# Reshaping a nanobody against a bacteriohemerythrin

We start with a nanobody that sits across a helical face of its target, a putative bacteriohemerythrin from Magnetospirillum. Every structure and binding effect we discuss, however plausible, is computed rather than measured.

The target: MRPEHAILVKRPASGAEAMPLPQWIETLSVGVPLMDLQHRTIIDMLNRLAGSLEAGTSAMIEQGLDDLIEYTRFHFDAEERLMRSCNYPGLDEHQAEHQRLITEIQALRWRGGNAKMARTEIIEILSKWAIHHIVDKDLAYRPYIVAP

The starting nanobody: QVQLVESGGGLVQAGGSLRLSCAASGNVLKIRMFGWYRQTPGSQRELVATIYFPSSGGAGNTNYVDSVKGRFTISGDNAKNTVYLQMSSLKPEDTAVYYCNLWEQDPVTGTLYEYWGQGTQVTVSS

Structure prediction before any mutation:
Amino acid sequence: MRPEHAILVKRPASGAEAMPLPQWIETLSVGVPLMDLQHRTIIDMLNRLAGSLEAGTSAMIEQGLDDLIEYTRFHFDAEERLMRSCNYPGLDEHQAEHQRLITEIQALRWRGGNAKMARTEIIEILSKWAIHHIVDKDLAYRPYIVAP
Amino acid sequence: QVQLVESGGGLVQAGGSLRLSCAASGNVLKIRMFGWYRQTPGSQRELVATIYFPSSGGAGNTNYVDSVKGRFTISGDNAKNTVYLQMSSLKPEDTAVYYCNLWEQDPVTGTLYEYWGQGTQVTVSS
Repeated sequence: MRPEHAILVKRPASGAEAMPLPQWIETLSVGVPLMDLQHRTIIDMLNRLAGSLEAGTSAMIEQGLDDLIEYTRFHFDAEERLMRSCNYPGLDEHQAEHQRLITEIQALRWRGGNAKMARTEIIEILSKWAIHHIVDKDLAYRPYIVAP
Repeated sequence: QVQLVESGGGLVQAGGSLRLSCAASGNVLKIRMFGWYRQTPGSQRELVATIYFPSSGGAGNTNYVDSVKGRFTISGDNAKNTVYLQMSSLKPEDTAVYYCNLWEQDPVTGTLYEYWGQGTQVTVSS
């Protein structure tokens, strides 16, 4: 069960960019400091992207999305290597979820040429994606982590 | 394939400063992330700081554990395959072996490789 403290409060979509932003809280920890820092980095990138969506140029938004896709793929590769090293039995399903998420972000990147629709959808989808993936999928591998 | 060589460790008085360096040599592929870790006898290796290098270039994205924020600065020179850790306001509890860590990616296959250095001793005397 996901407790309320792991879910960011969604603000009404009145006025420009009132959508709640993802926030790191300690209950998101997967017990591996490097993974936790990478998750915090993704959250920080989402917050910067939200700023660009509100006040940035199309070039800044496109670069922010490209940076997010690249970092997220790096993070997923590092995380899958960790899961493989600890013989996590859910690795295949988790990899499939990672590929699905990358595909969704890439689709948002291509639709981002329609700046009005893409801006509103991008931060909402990515905020839900980041928090739900960590809570629903990443915490599941925590019991399999062993010290080096 | 890749070797990491740390340098810059040594003995320093509390309140002092040290600058650690780590250079990657050999057939270095695409550097994605450098990290610094530290370890005291009887403890697990502890993450200290990381720097990530996006393909778009730039200084890199840095992250720190809370115990070193404001005192330590990680920086990198991606063109020289080198990472630095500037340590200031050193405390006796910073005494440890410091290890450099590298994640690199083969741009053709996408495969990630992780490397560790041999470590350099930092000793902070009171």

Numbering runs sequentially along each chain, not by an antibody scheme. Look first at the target's F74. Around it gather the nanobody's R32 and M33 from CDR1, Y52 from CDR2, and W103 and L112 from CDR3. Nearby, target E70 forms a salt bridge with the binder's R32 and hydrogen bonds with its Y52 and S55. The framework joins in too: L47 rests on target P33, L34 and L37, and N63 hydrogen-bonds to target T41.

Each round makes one replacement in the best design so far, which we call the parent.

## 1. M33K

We begin in CDR1 with M33K, which underperforms the parent in silico by a wide margin. Methionine lies against target F74, but with lysine the complex has no reliable predicted arrangement. A plausible reading is that a positive charge is poorly accommodated beside this aromatic surface.

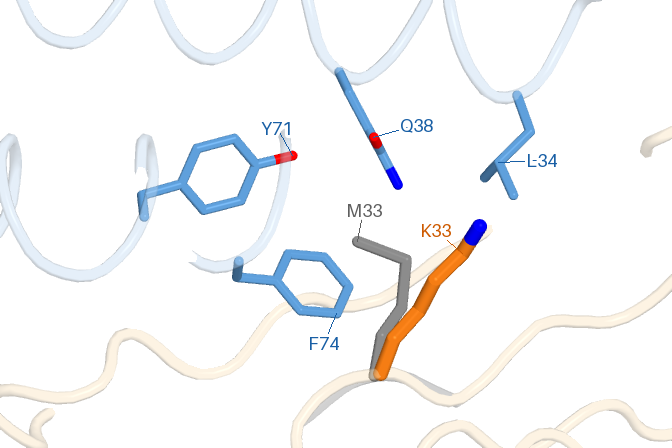
M33K near target L34, Q38, Y71 and F74, with the variant laid onto the parent's pose, the old side chain gray, the new one orange and target residues blue. Here and below, any dashes link polar atoms that lie close in one sampled model; the text follows the consensus of the predictions, so the two can differ.

## 2. L112R

In CDR3, L112R also underperforms heavily. Leucine nestles against target F74, D77 and A78, while its backbone hydrogen-bonds to R81. The arginine variant cannot be placed with confidence, so we can only suspect that a long, positive side chain is unwelcome next to the target's own R81.

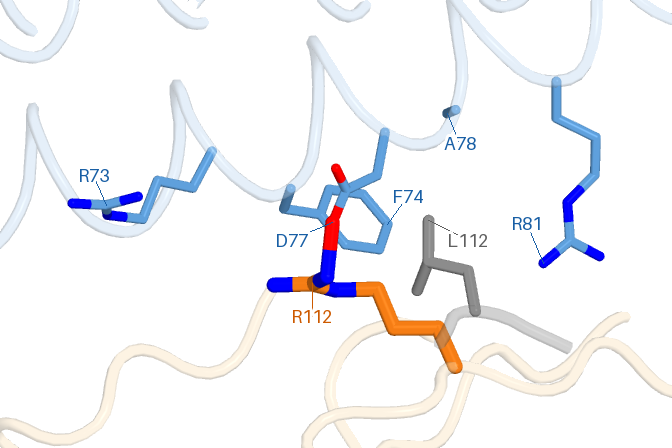
L112R beside target R73, F74, D77, A78 and R81.

## 3. E114G

Further along CDR3, E114G falls far below the parent in silico. The glutamate only grazes target R81, yet the variant has no dependable pose. So light a contact hardly explains the loss, though glycine might make the loop too flexible.

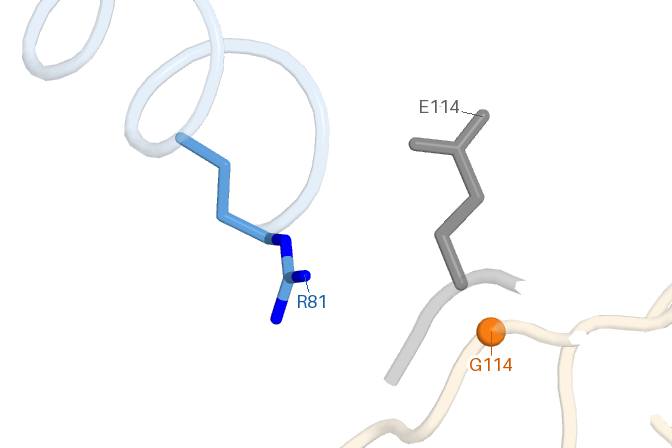
E114G shown with target R81.

## 4. G110A

With G110A, again in CDR3, predicted performance stays level. Glycine and alanine both just brush target D77, so the added methyl group seems to find little to do. Binder Y52 loses its hydrogen bond to target E70 without evident cost. We keep the parent.

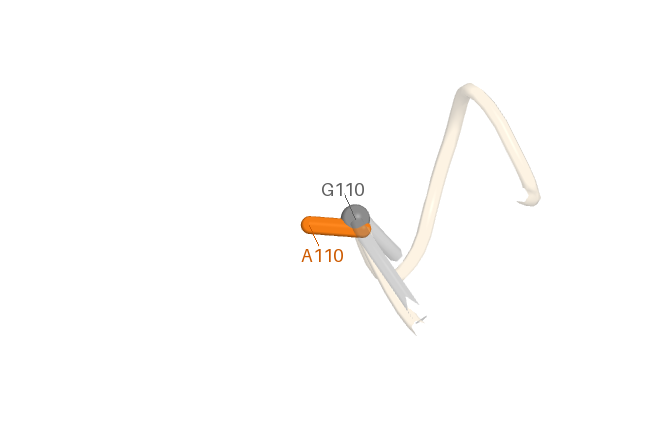
G110A, with no target residue near enough to draw.

## 5. S56Y

Over in CDR2, S56Y roughly matches the parent. Serine scarcely reaches target Q63 and D67, whereas tyrosine hydrogen-bonds to D67 and leans on E70. Elsewhere, binder E114 gains a salt bridge to target R81, while binder R32 and L47 lose some packing. The gains and losses may cancel, and the replacement is not kept.

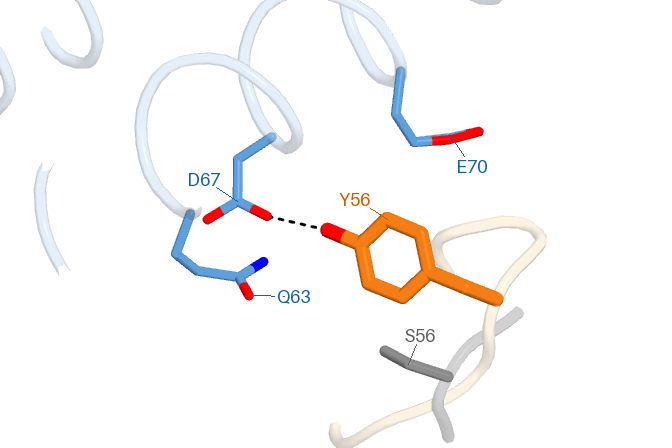
S56Y near target Q63, D67 and E70, with the old binder laid onto the new pose.

## 6. L112Q

Back in CDR3, L112Q greatly underperforms in silico. Glutamine retains the contact with target F74 and the backbone bond to R81, and even adds a hydrogen bond to D77. It gives up leucine's packing against D77 and A78, however. The new polar bond apparently does not repay the lost nonpolar fit.

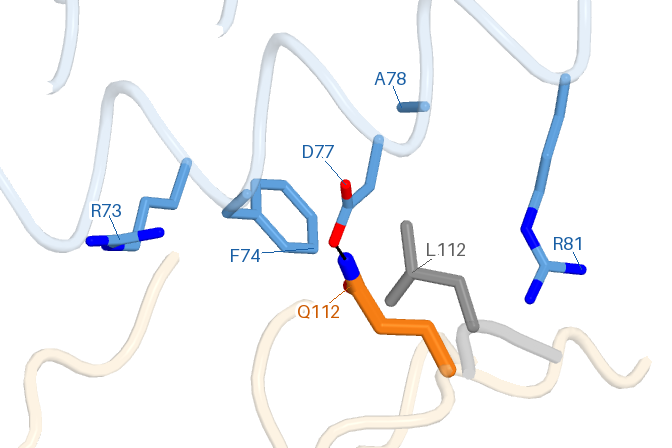
L112Q among target R73, F74, D77, A78 and R81.

## 7. W103H

The CDR3 replacement W103H brings a large predicted drop. Tryptophan spans target L34, F74, A78 and R81, while histidine reaches only F74. The smaller, more polar ring seems unable to cover the surface that the broad indole bridges.

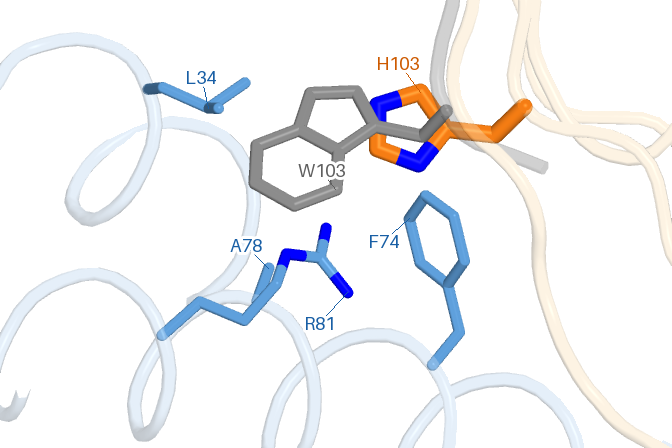
W103H facing target L34, F74, A78 and R81.

## 8. W103I

At the same position, W103I underperforms severely as well. In place of tryptophan's reach from target L34 to R81, we get no trustworthy pose. Taken with histidine, this suggests that neither a ring nor hydrophobicity alone is enough, and that the size and flatness of tryptophan matter.

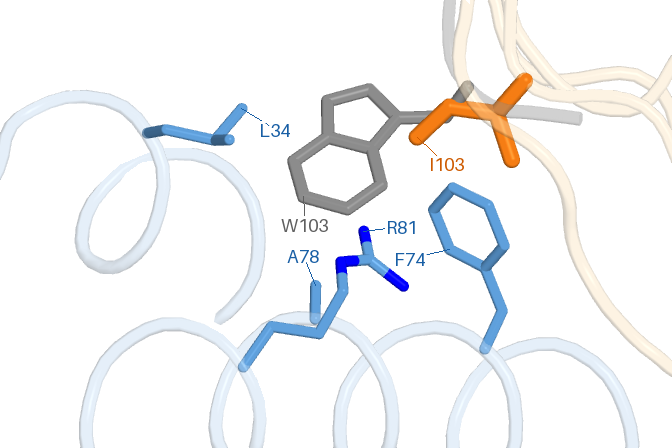
W103I shown with target L34, F74, A78 and R81.

## 9. L112W

Next comes L112W, which trails the parent by a long way in silico. Tryptophan lies against target F74 and D77, hydrogen-bonds to D77 and preserves the backbone bond to R81. But the contact with target A78 disappears, and binder R32 comes off F74. The bulky ring probably fits poorly where leucine tucks in.

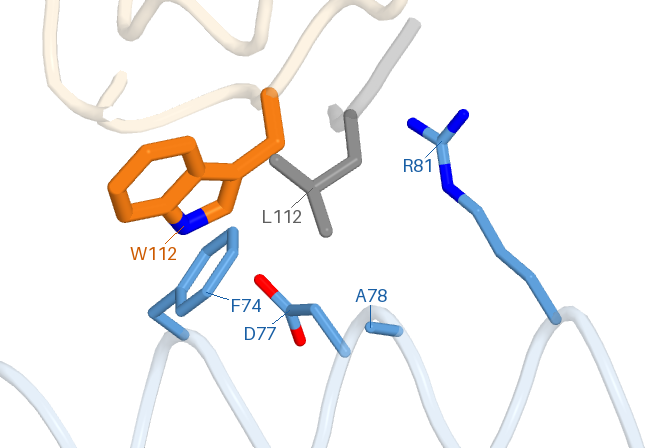
L112W against target F74, D77, A78 and R81.

## 10. Y113F

One step along CDR3, Y113F makes no real difference to the prediction. Tyrosine only skims target R81, and phenylalanine has no consistent target contact. The hydroxyl looks dispensable, but removing it gains nothing, so the parent stays.

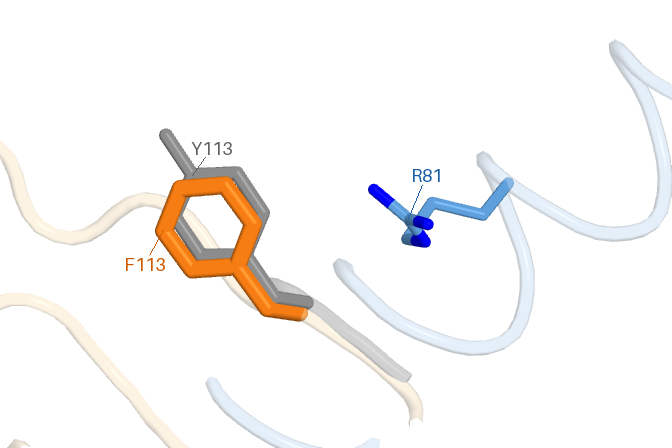
Y113F shown with target R81.

## 11. L112V

L112V performs on a par with the parent in silico. Valine rests on target D77 and R81, giving up leucine's contacts with F74 and A78 and the backbone bond to R81. Notice that glutamine and tryptophan both keep that bond and fare far worse. A modest aliphatic side chain may therefore matter more here than any single contact. We carry leucine forward.

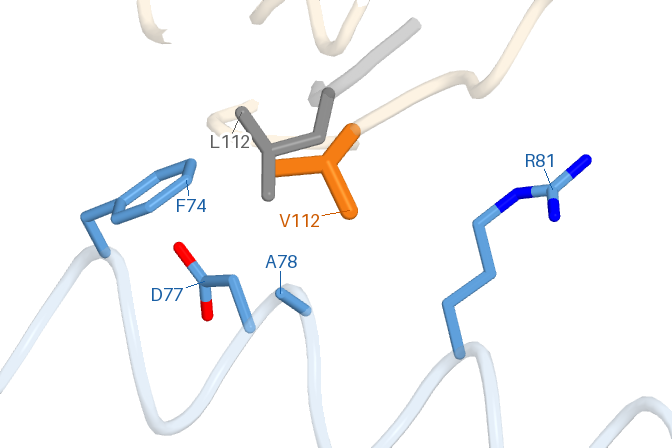
L112V beside target F74, D77, A78 and R81.

## 12. R32V

In CDR1, R32V neither outperforms nor underperforms the parent. Valine still touches target F74, but arginine's packing and salt bridge with E70 are gone. That bridge seems to be worth little, as often happens when water competes for the charges. The parent is unchanged.

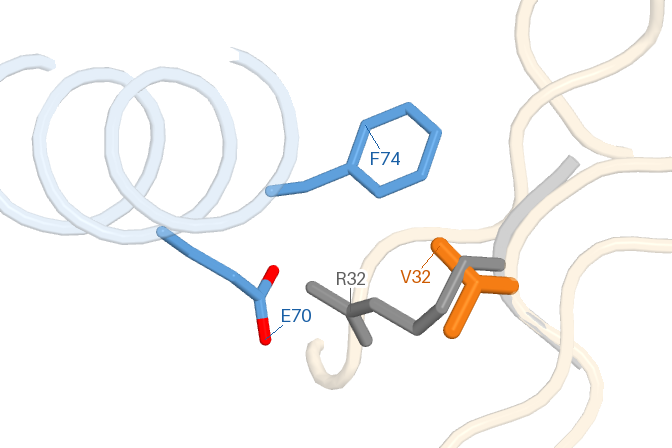
R32V next to target E70 and F74.

## 13. Q105I

The CDR3 replacement Q105I comes out about even in silico. Glutamine hardly meets target D77, whereas isoleucine packs against it. Other binder contacts shift: I31 reaches target F74, M33 reaches target Q38, and N61 hydrogen-bonds to target R48, while R32 lets go of target E70 and F74. The exchange brings no net benefit and is set aside.

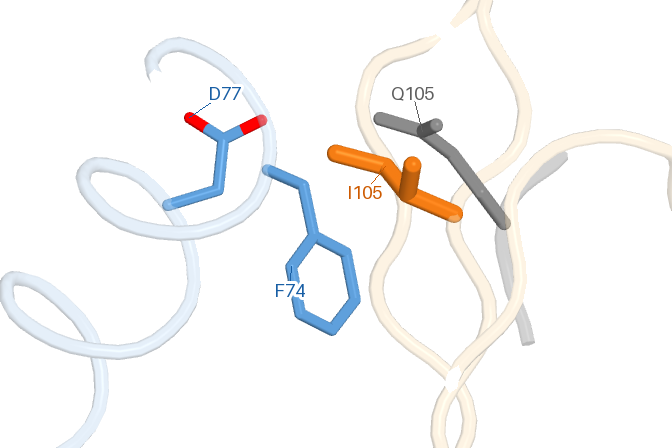
Q105I near target F74 and D77.

## 14. Q105L

Now take Q105L, which outperforms the parent in silico. Where glutamine only grazes target D77, leucine packs against both D77 and F74. Much as in the previous round, binder R32 withdraws and M33 meets target Q38, while binder I31 now settles on target E70 as well as F74.

Isoleucine and leucine are isomers, so the difference plausibly lies in shape. Leucine branches farther from the backbone, which may let it reach the F74 ring. This design becomes the parent.

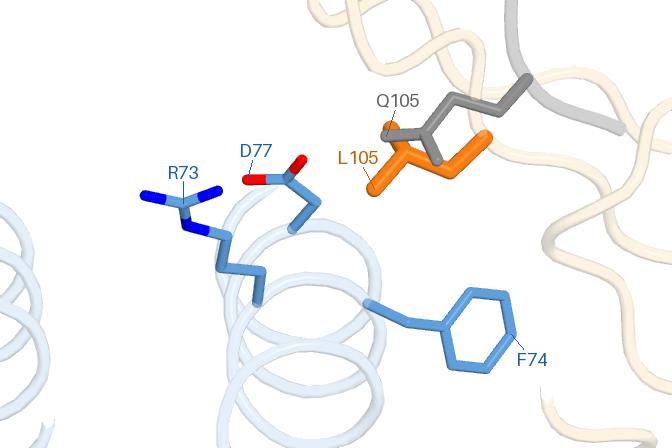
Q105L with target R73, F74 and D77.

## 15. T50Y

On this new parent, T50Y in CDR2 underperforms sharply. Threonine sits at the fringe of target L34 and L37. Tyrosine presses on L37 and hydrogen-bonds to its backbone, as well as to target T41 and Y71.

Those local gains do not explain the result. However, binder I31 and M33 lose their newly acquired contacts, and R32 returns to target E70 and F74. Perhaps the large ring makes room for itself at the expense of the wider fit.

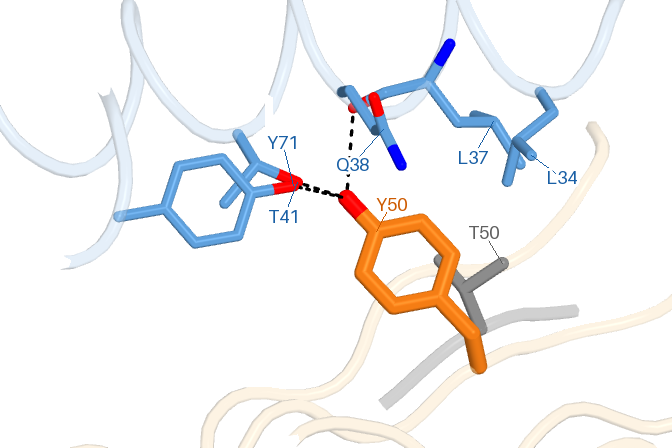
T50Y among target L34, L37, Q38, T41 and Y71.

## 16. L112N

With L112N, the design lands far behind the parent in silico. In this parent, leucine contacts target F74, A78 and R81. Asparagine still touches R81 and bonds to the backbone of D77, but loses F74, A78 and the backbone bond to R81. Binder W103 also slips off target L34. Since the similarly sized valine is tolerated on the earlier parent, polarity is the likelier problem.

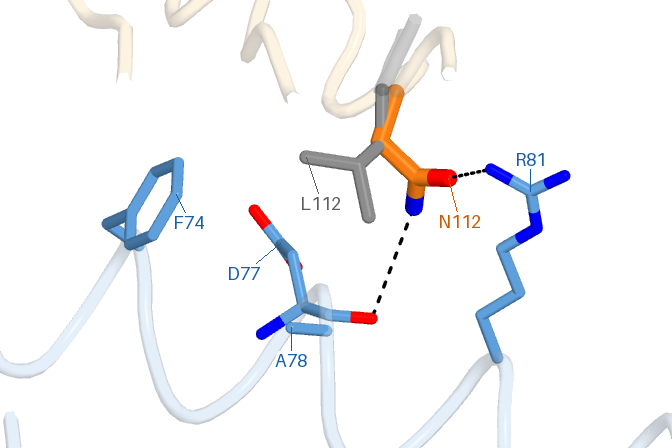
L112N near target F74, D77, A78 and R81.

## 17. M33E

Returning to CDR1, we find that M33E outperforms the parent in silico. Methionine lies against target Q38 and F74. Glutamate keeps the F74 contact, adds packing against target Y71, and hydrogen-bonds to both Q38 and Y71. The gain comes despite a lost salt bridge between binder E114 and target R81.

Compare lysine in the first round. A carboxylate can accept hydrogen bonds from an amide and a hydroxyl, which lysine's charged tip cannot, and that may explain their opposite outcomes. The parent now carries M33E along with Q105L.

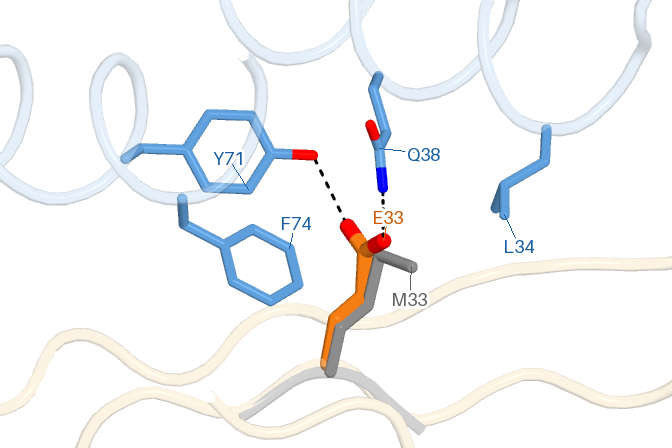
M33E facing target L34, Q38, Y71 and F74.

## 18. Y52L

In CDR2, Y52L underperforms the parent. Tyrosine covers target M45, Y71 and F74 and hydrogen-bonds to E70, while leucine retains only Y71. Binder N61 also trades its hydrogen bond to target R48 for contact with T41. Because the E70 bond disappears harmlessly in rounds 4 and 11, the lost aromatic packing is the more likely cause. Tyrosine stays.

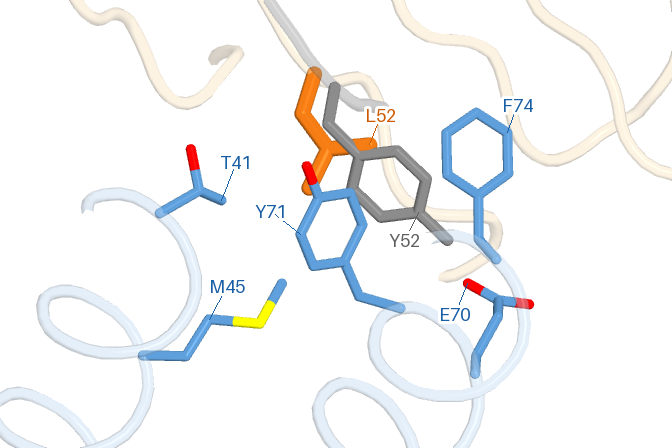
Y52L with target T41, M45, E70, Y71 and F74.

## The resulting design and what the target favors

The best design overall carries Q105L and M33E, and it far outperforms the starting nanobody in silico, with a confidently predicted interface.

Its sequence: QVQLVESGGGLVQAGGSLRLSCAASGNVLKIREFGWYRQTPGSQRELVATIYFPSSGGAGNTNYVDSVKGRFTISGDNAKNTVYLQMSSLKPEDTAVYYCNLWELDPVTGTLYEYWGQGTQVTVSS

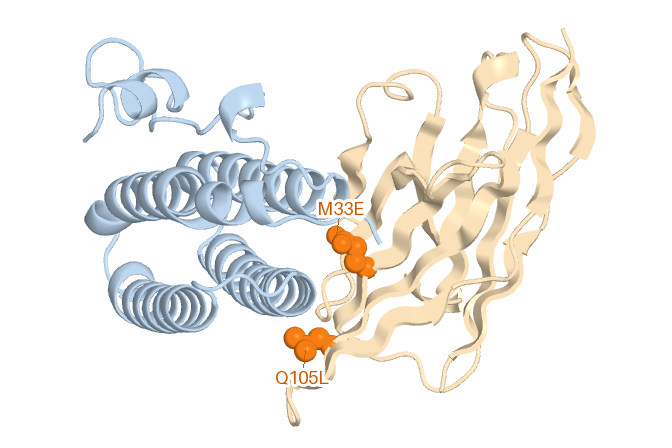
The whole final complex, with the target pale blue, the binder pale orange and the side chains from M33E and Q105L as orange spheres.

So what does this target want from a binder? The predictions favor close packing on and around its F74. On the nanobody, that means broad aromatic rings at W103 and Y52, supported by I31 and by a leucine at 105. Binder position 112 suits a modest aliphatic side chain, leucine or valine, beside target R81. Position 33 does best with glutamate, which can accept hydrogen bonds from target Q38 and Y71. Around this core, binder L47 covers target P33, L34 and L37, while polar residues in CDR2 and the framework supply hydrogen bonds.

The predictions disfavor lysine at binder position 33, smaller side chains at 52 or 103, tyrosine at 50, glycine at 114, and polar, charged or oversized residues at 112. Extra hydrogen bonds are no guarantee of better predicted binding, and they appear to pay only when the surrounding packing survives.